# A nanobody against an ABM domain-containing protein

The surface covered by this nanobody, on an ABM domain-containing protein from Actinomycetota, consisted of two helical stretches and an adjoining loop, with nonpolar patches among polar and charged groups. All structures and binding effects described here, however plausible, were computed rather than measured.

Target sequence: MAVIETHTFRLRAGADEEAFLQTDKLVQTAFIANQPGFVRRTTARGIDREWIVIVLWRSDADATAAAAVPHDSVAAFAGFTEAVATKRYTTLD

Starting nanobody: QVQLVESGGALVQPGGSLRLSCAASGFTIRFARVRWYRQAPGKEREWVAGMLVLSSKTSYEDSVKGRFTISRDDARNTVYLQMNSLKPEDTAVYYCNVNGAGNYWGQGTQVTVSS

Structure prediction before any mutation:
Amino acid sequence: MAVIETHTFRLRAGADEEAFLQTDKLVQTAFIANQPGFVRRTTARGIDREWIVIVLWRSDADATAAAAVPHDSVAAFAGFTEAVATKRYTTLD
Amino acid sequence: QVQLVESGGALVQPGGSLRLSCAASGFTIRFARVRWYRQAPGKEREWVAGMLVLSSKTSYEDSVKGRFTISRDDARNTVYLQMNSLKPEDTAVYYCNVNGAGNYWGQGTQVTVSS
């Protein structure tokens, strides 16, 4: 069963948004695109400094395996963020 | 603890060259934009050169184009400013600025160009 994983967060006060967006692009191109079971990833700006990243995985196991893999771009991404909330949803299709 | 330490400032004659270094510790510069600023006596701090995040693209203030080159060595976590064909008007304290997940400044290094 495919899963949707959401990551909501705020950028840390004083963080450079252009640097964050380039780091987010590197997470996509250098890490997550190469993970088994990856389907799609989208980053969106919300209101009040809120952001969301939405990832579609072919399975719960694929999402869990990817979360366990260390990568410099993922660590750098985390350095820009605060108030991170992660949720996982099983798709109906 | 985040720290930026500039070095390489000296007294040189007009037409001389210097290389400034800015060593970062406590964070990685790879995911930050890097810039050099300078402040001459009695003047406001002014932007000199910059390098984009995760890019080799550089930009320069008009009066230093062709004479100054900004670069970075991500493996050594260090930023450089190569200054050639130095002029008396280049005399200033030079500051390294690194901005990414946080915004950091060095304490500056003095460059003096005089006959």

Numbering runs sequentially along each chain, without an antibody scheme. In the starting model, the nanobody's Phe31 (CDR1) lay across both helices, Val53 and Leu54 (CDR2) rested on the first, and Ala101 (CDR3) met the second. Its Arg33, Asn99 and Gly100 converged on Asp16 in the target's loop.

Each variant carried replacements in the nanobody and was compared with the template, the best design up to that point.

## Variant 1: p.Phe31Tyr

Phe31, which packed against the target's Thr23, Leu26, Asp72, Ser73 and Ala76, gained a hydroxyl. Predicted binding was weaker. No reliable pose emerged, so the hydroxyl's effect on those contacts remained unknown.

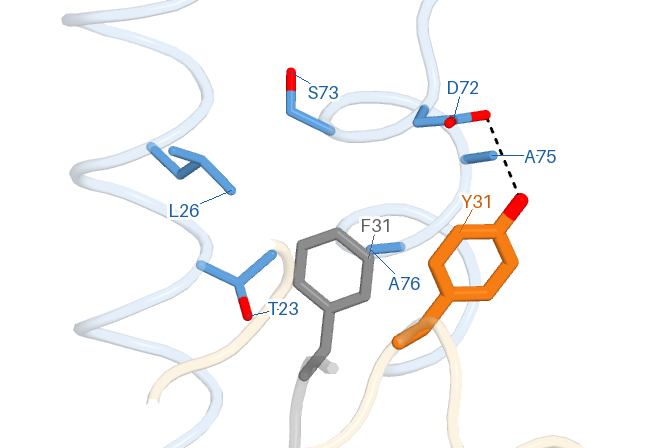
Replacement p.Phe31Tyr, with the old side chain gray, the new one orange, and target residues including Thr23, Leu26 and Ala76 blue. Throughout, dashed lines are the polar contacts of just the one model drawn; some don't hold up in repeat predictions, and the text doesn't count them.

## Variant 2: p.Arg30Ser and p.Arg33Phe

Two CDR1 arginines were replaced: Arg30 grazed the target's Leu26 and Asp72, while Arg33 formed a salt bridge with its Asp16. The variant was a much poorer predicted binder and could not be placed with confidence. Losing the bridge was a plausible cause, though the replacements were not separated.

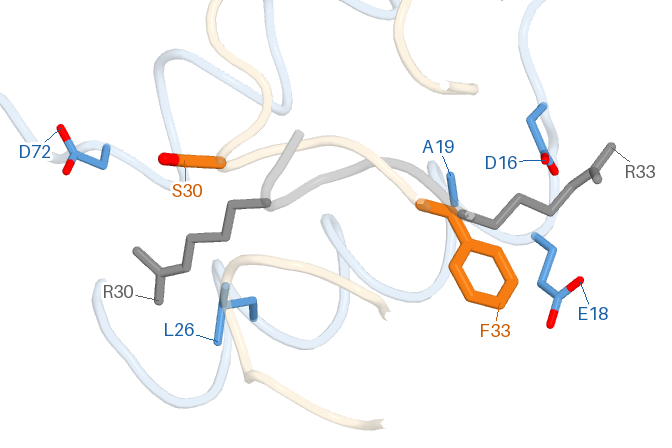
Replacements p.Arg30Ser and p.Arg33Phe with target Asp16, Leu26 and Asp72.

## Variant 3: p.Ala101Phe

An aromatic ring replaced the methyl group that Ala101 rested against the target's Phe80. Predicted binding became far weaker, and the pose was uncertain. The site may have lacked room for a ring.

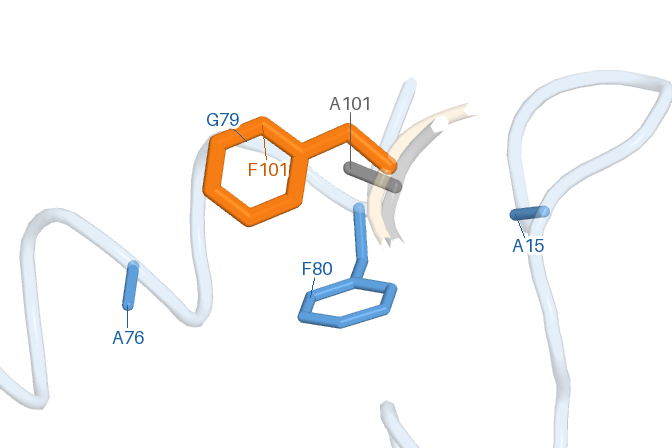
Replacement p.Ala101Phe near target Ala76, Gly79 and Phe80.

## Variant 4: p.Arg33Asn and p.Leu54Glu

Arg33 paired with the target's Asp16, and Leu54 lay against its Gln22 and Leu26. Replacing both gave a much poorer predicted binder with no dependable pose. Either the lost positive charge or a carboxylate beside a nonpolar patch could have been responsible.

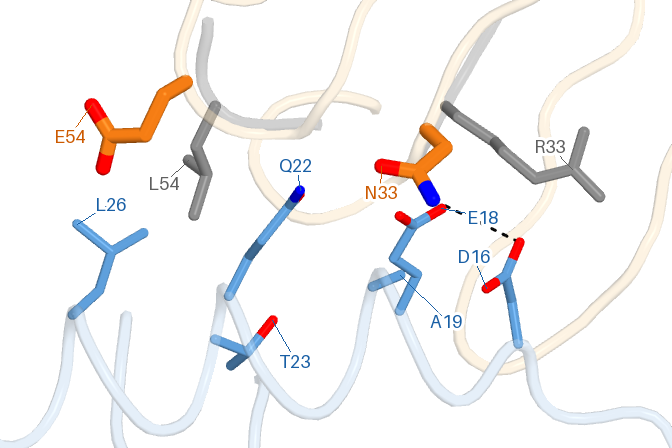
Replacements p.Arg33Asn and p.Leu54Glu with target Asp16, Gln22 and Leu26.

## Variant 5: p.Val53Ser and p.Ala101Leu

Val53, against the target's Ala19 and Gln22, became smaller and polar, while Ala101, beside the target's Phe80, grew. Predicted binding was much weaker, with no trustworthy arrangement. Crowding at position 101 would agree with variant 3, but the serine might also have contributed.

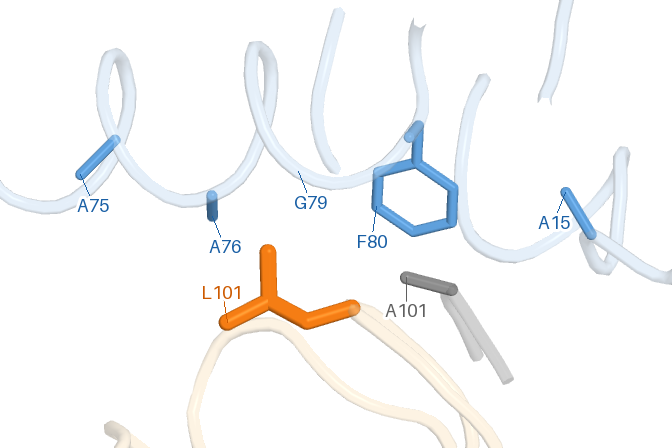
Replacement p.Ala101Leu near target Ala76, Gly79 and Phe80.

## Variant 6: p.Phe31Arg

Arginine took the place of the ring spanning the target's Thr23, Leu26, Asp72, Ser73 and Ala76. The result was a far poorer predicted binder, lacking a credible pose. Despite the nearby aspartate, this partly nonpolar site probably accommodated a charge badly.

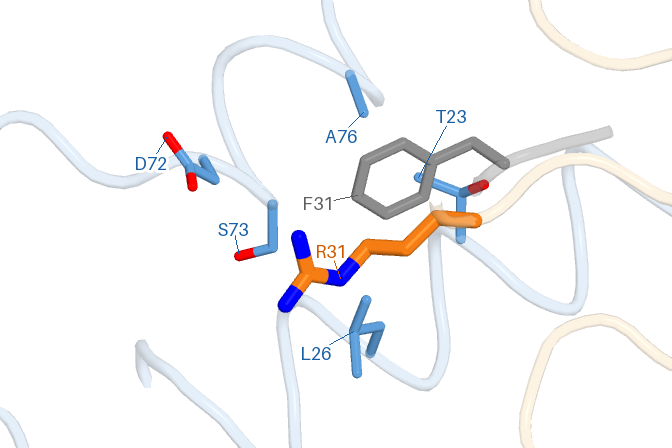
Replacement p.Phe31Arg with target Leu26, Asp72 and Ala76.

## Variant 7: p.Ala101Trp

Ala101, the contact with the target's Phe80, received the largest side chain. Predicted binding weakened, and the pose was again unresolved. Crowding remained plausible, although size could not explain why tryptophan cost less than phenylalanine.

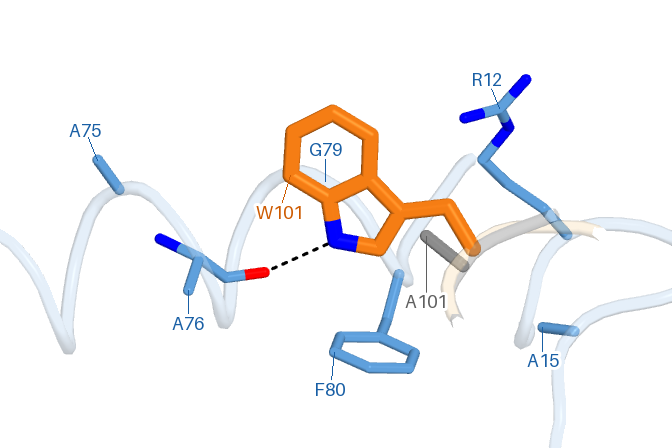
Replacement p.Ala101Trp near target Arg12, Gly79 and Phe80.

## Variant 8: p.Phe31Leu

Leucine replaced the ring that touched the target's Thr23, Leu26, Asp72, Ser73 and Ala76. This variant was a better predicted binder and became the template.

Leu31 packed only on the target's Ala76, and the nanobody shifted. Its Arg35 gained a salt bridge with target Asp16, and Arg33 now packed on target Asp16 and Ala19. Val53 lost its packing, and Gly100 its backbone hydrogen bond to the aspartate. The benefit probably came from this repositioning.

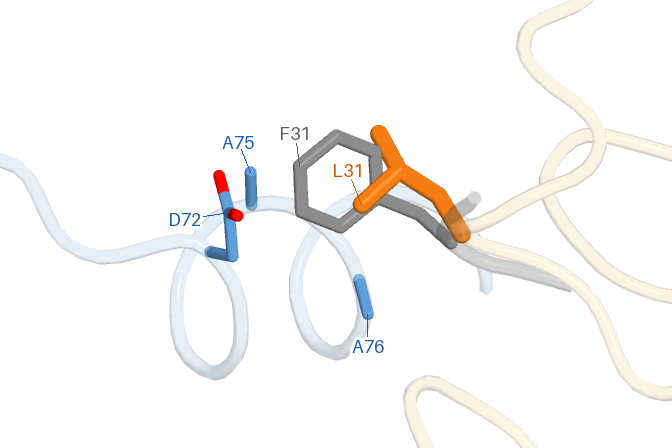
Replacement p.Phe31Leu with target Asp72, Ala75 and Ala76, the old binder laid onto the new pose.

## Variant 9: p.Gly102Glu

Gly102 in CDR3 only brushed the target's Arg12 and Gly79. With glutamate there, predicted binding was far weaker and no convincing pose was found. Any attraction to the arginine may have been outweighed by added bulk or lost backbone freedom.

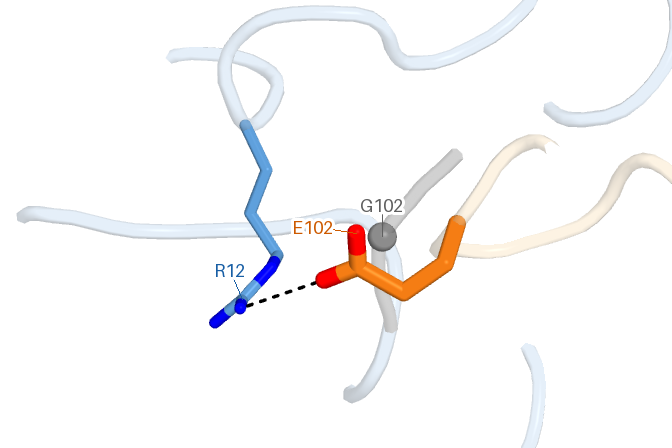
Replacement p.Gly102Glu beside target Arg12.

## Variant 10: p.Ser56Gly

Ser56 in CDR2 had no lasting contact with the target. Removing its side chain produced a much poorer predicted binder, without a reliable pose. Contacts offered no explanation, though glycine can alter a loop's shape.

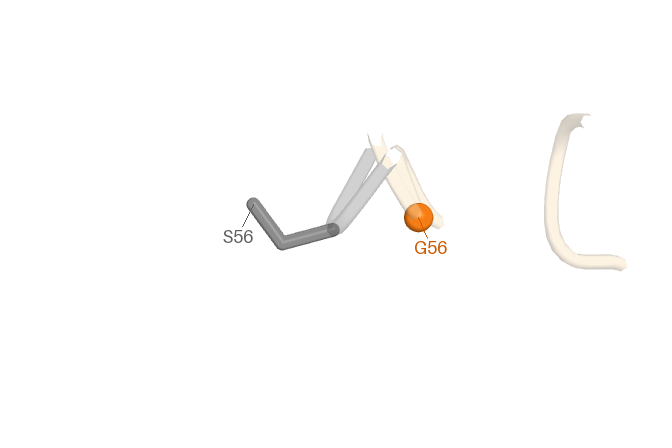
Replacement p.Ser56Gly, laid onto the earlier design's pose, with no target residue close enough to draw.

## Variant 11: p.Arg33Lys

Arg33 packed on the target's Asp16 and Ala19 and formed a salt bridge with the former. Lysine kept the charge, yet predicted binding was far weaker and the placement doubtful. Arginine's reach and flat, multiply hydrogen-bonding tip apparently mattered as well.

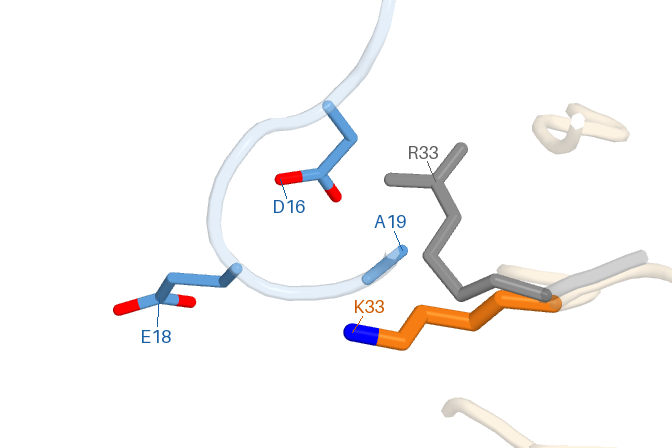
Replacement p.Arg33Lys, laid onto the earlier design's pose, with target Asp16, Glu18 and Ala19.

## Variant 12: p.Asn99Thr

Asn99 hydrogen-bonded to the target's backbone at Gly14 and Asp16 and packed on its Ala15 and Asp16. The threonine variant was a much poorer predicted binder and found no secure pose. A shorter, branched side chain probably could not reproduce the amide's bonds.

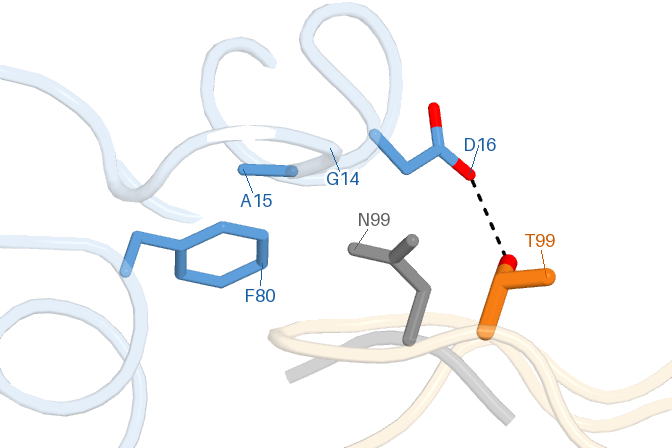
Replacement p.Asn99Thr with target Gly14, Ala15 and Asp16.

## Variant 13: p.Leu31Tyr and p.Ser56Gly

Leu31 touched only the target's Ala76, and Ser56 made no persistent contact. Predicted binding was stronger with both replaced, and the pair entered the template.

In a shifted pose, Tyr31 reached the target's Thr23, Leu26 and Ala76, while Gly56 made no steady contact. The nanobody's Arg33 added a salt bridge with target Glu18 but left Ala19, and its Leu52 packed on both. Lost were the bridge from Arg30 to target Asp72 and a backbone hydrogen bond from Val53 to target Gln22.

Tyr31 and Gly56 had each been unfavorable without the other (variants 1 and 10). Perhaps a more pliable CDR2 allowed a pose that suited the tyrosine.

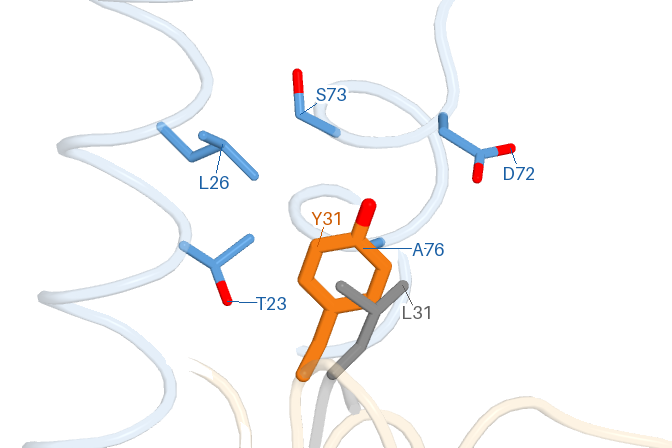
Replacement p.Leu31Tyr with target Thr23, Leu26 and Ala76, the old binder laid onto the new pose.

## Variant 14: p.Arg33Ala

Arg33 now bridged both Asp16 and Glu18 of the target. Trimming it made a poorer predicted binder. Ala33 scarcely reached the target's Asp16 and Ala19, and Gly100 lost a backbone hydrogen bond to target Arg12. New packing of Asn99 on the aspartate apparently could not offset the missing salt bridges.

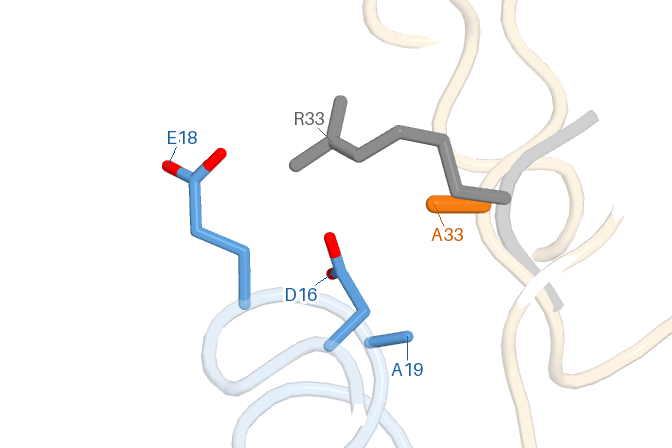
Replacement p.Arg33Ala with target Asp16, Glu18 and Ala19.

## Variant 15: p.Arg35Tyr and p.Leu54Thr

Arg35 supplied the second salt bridge to the target's Asp16, and Leu54 covered its Gln22 and Leu26. Predicted binding of the double variant was much weaker, with no dependable pose. Lost charge, reduced nonpolar contact or both could have accounted for this.

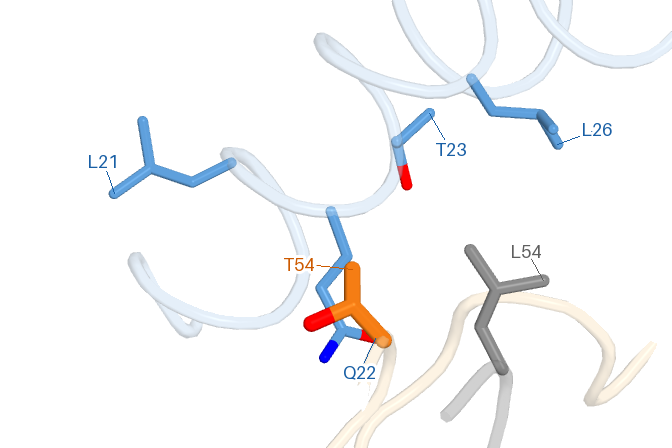
Replacement p.Leu54Thr, laid onto the earlier design's pose, with target Gln22, Thr23 and Leu26.

## Variant 16: p.Arg33Val and p.Lys57Ser

Arg33 paired with the target's Asp16 and Glu18, and Lys57 in CDR2 also paired with that glutamate. A far poorer predicted binder resulted, its position unresolved. Removing two cations from an acidic patch was the likely cause, though their shares were unknown.

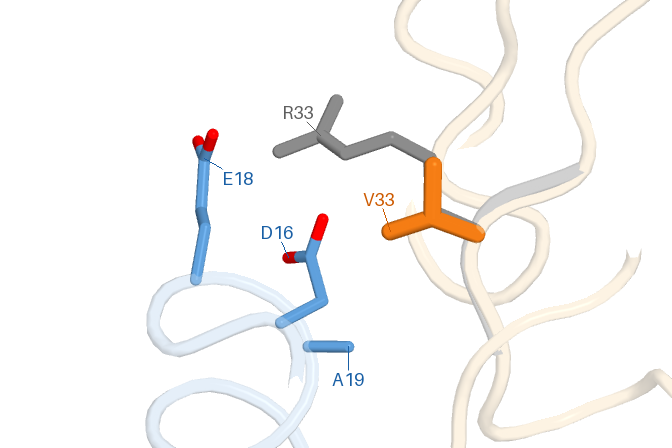
Replacement p.Arg33Val, laid onto the earlier design's pose, with target Asp16, Glu18 and Ala19.

## Variant 17: p.Leu54Phe and p.Lys57Leu

Leu54 lay on the target's Gln22 and Leu26, and Lys57 was bridged to its Glu18. Predicted binding was weaker after this exchange.

Phe54 kept the same partners, whereas Leu57 held none. Tyr31 gained contact with target Ser73 and Ala101 with target Phe80, but Gly100 and Ala101 lost backbone hydrogen bonds to target Arg12. The lost polar interactions probably outweighed the added packing, although neither replacement was tested alone.

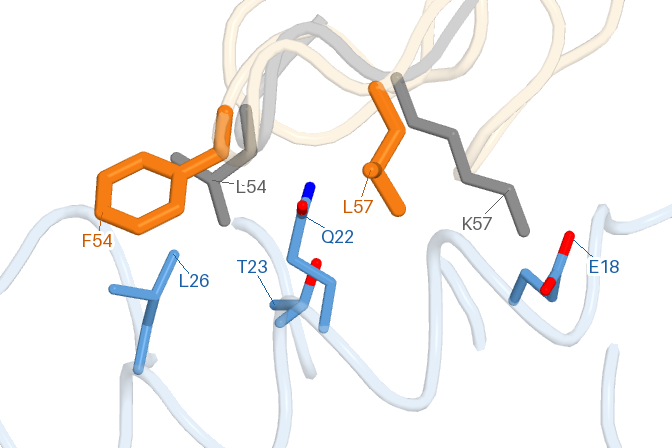
Replacements p.Leu54Phe and p.Lys57Leu with target Glu18, Gln22 and Leu26.

## Variant 18: p.Ala101Thr

Ala101 packed on the target's Gly79 and made a backbone hydrogen bond with its Arg12. Threonine gave a better predicted binder, which was carried forward.

Thr101 lacked that bond but packed on the target's Ala76, Gly79 and Phe80. A modest enlargement seemed to fill space that bulkier residues had overfilled, although those were tried on an earlier template.

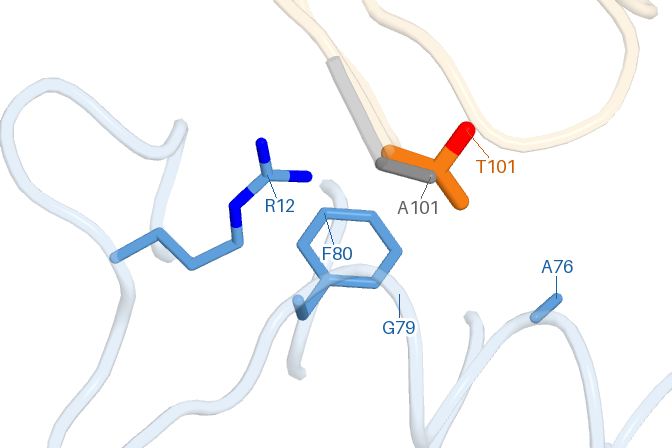
Replacement p.Ala101Thr with target Arg12, Ala76, Gly79 and Phe80.

## Variant 19: p.Ser55Gly

Ser55 in CDR2 hydrogen-bonded to the target's Gln22. With glycine, predicted binding was far weaker and the pose indeterminate. The loss of that bond, or excess flexibility beside Gly56, may have been responsible.

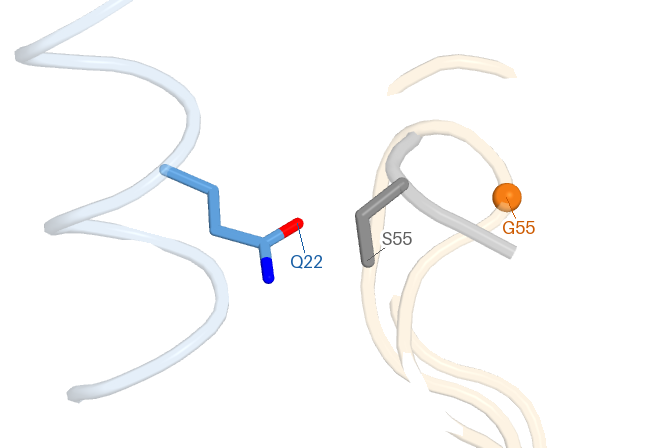
Replacement p.Ser55Gly, laid onto the earlier design's pose, with target Gln22.

## What the target favored

The best design was variant 18, carrying p.Phe31Tyr, p.Ser56Gly and p.Ala101Thr relative to the start. It was a far better predicted binder than the starting nanobody, with an interface modelled at moderate confidence.

Final nanobody: QVQLVESGGALVQPGGSLRLSCAASGFTIRYARVRWYRQAPGKEREWVAGMLVLSGKTSYEDSVKGRFTISRDDARNTVYLQMNSLKPEDTAVYYCNVNGTGNYWGQGTQVTVSS

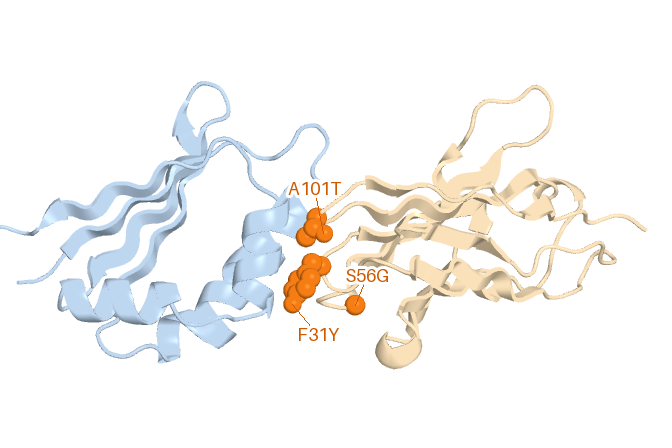
The final complex, target pale blue and nanobody pale orange, with side chains that differ from the start as orange spheres.

The predictions favored positive charges facing the target's Asp16 and Glu18. Nanobody Arg33 bridged both, and even lysine could not stand in for it. Arg35 and Lys57 added one bridge each, though neither was tested alone. The nanobody also fared best with the amide of Asn99 against the target's Gly14 backbone and Ser55 beside its Gln22.

On the helices, the models preferred uncharged side chains of suitable size. Nanobody Tyr31, helpful only alongside Gly56, covered target Thr23, Leu26, Ala76 and Phe80. Leu52 and Leu54 lined the first helix, and compact Thr101 fitted the second.

The predictions argued against stripping the positive charges, placing arginine at nanobody position 31, bulk at 101 or glutamate at 102, and assuming that a replacement would behave alike on every template.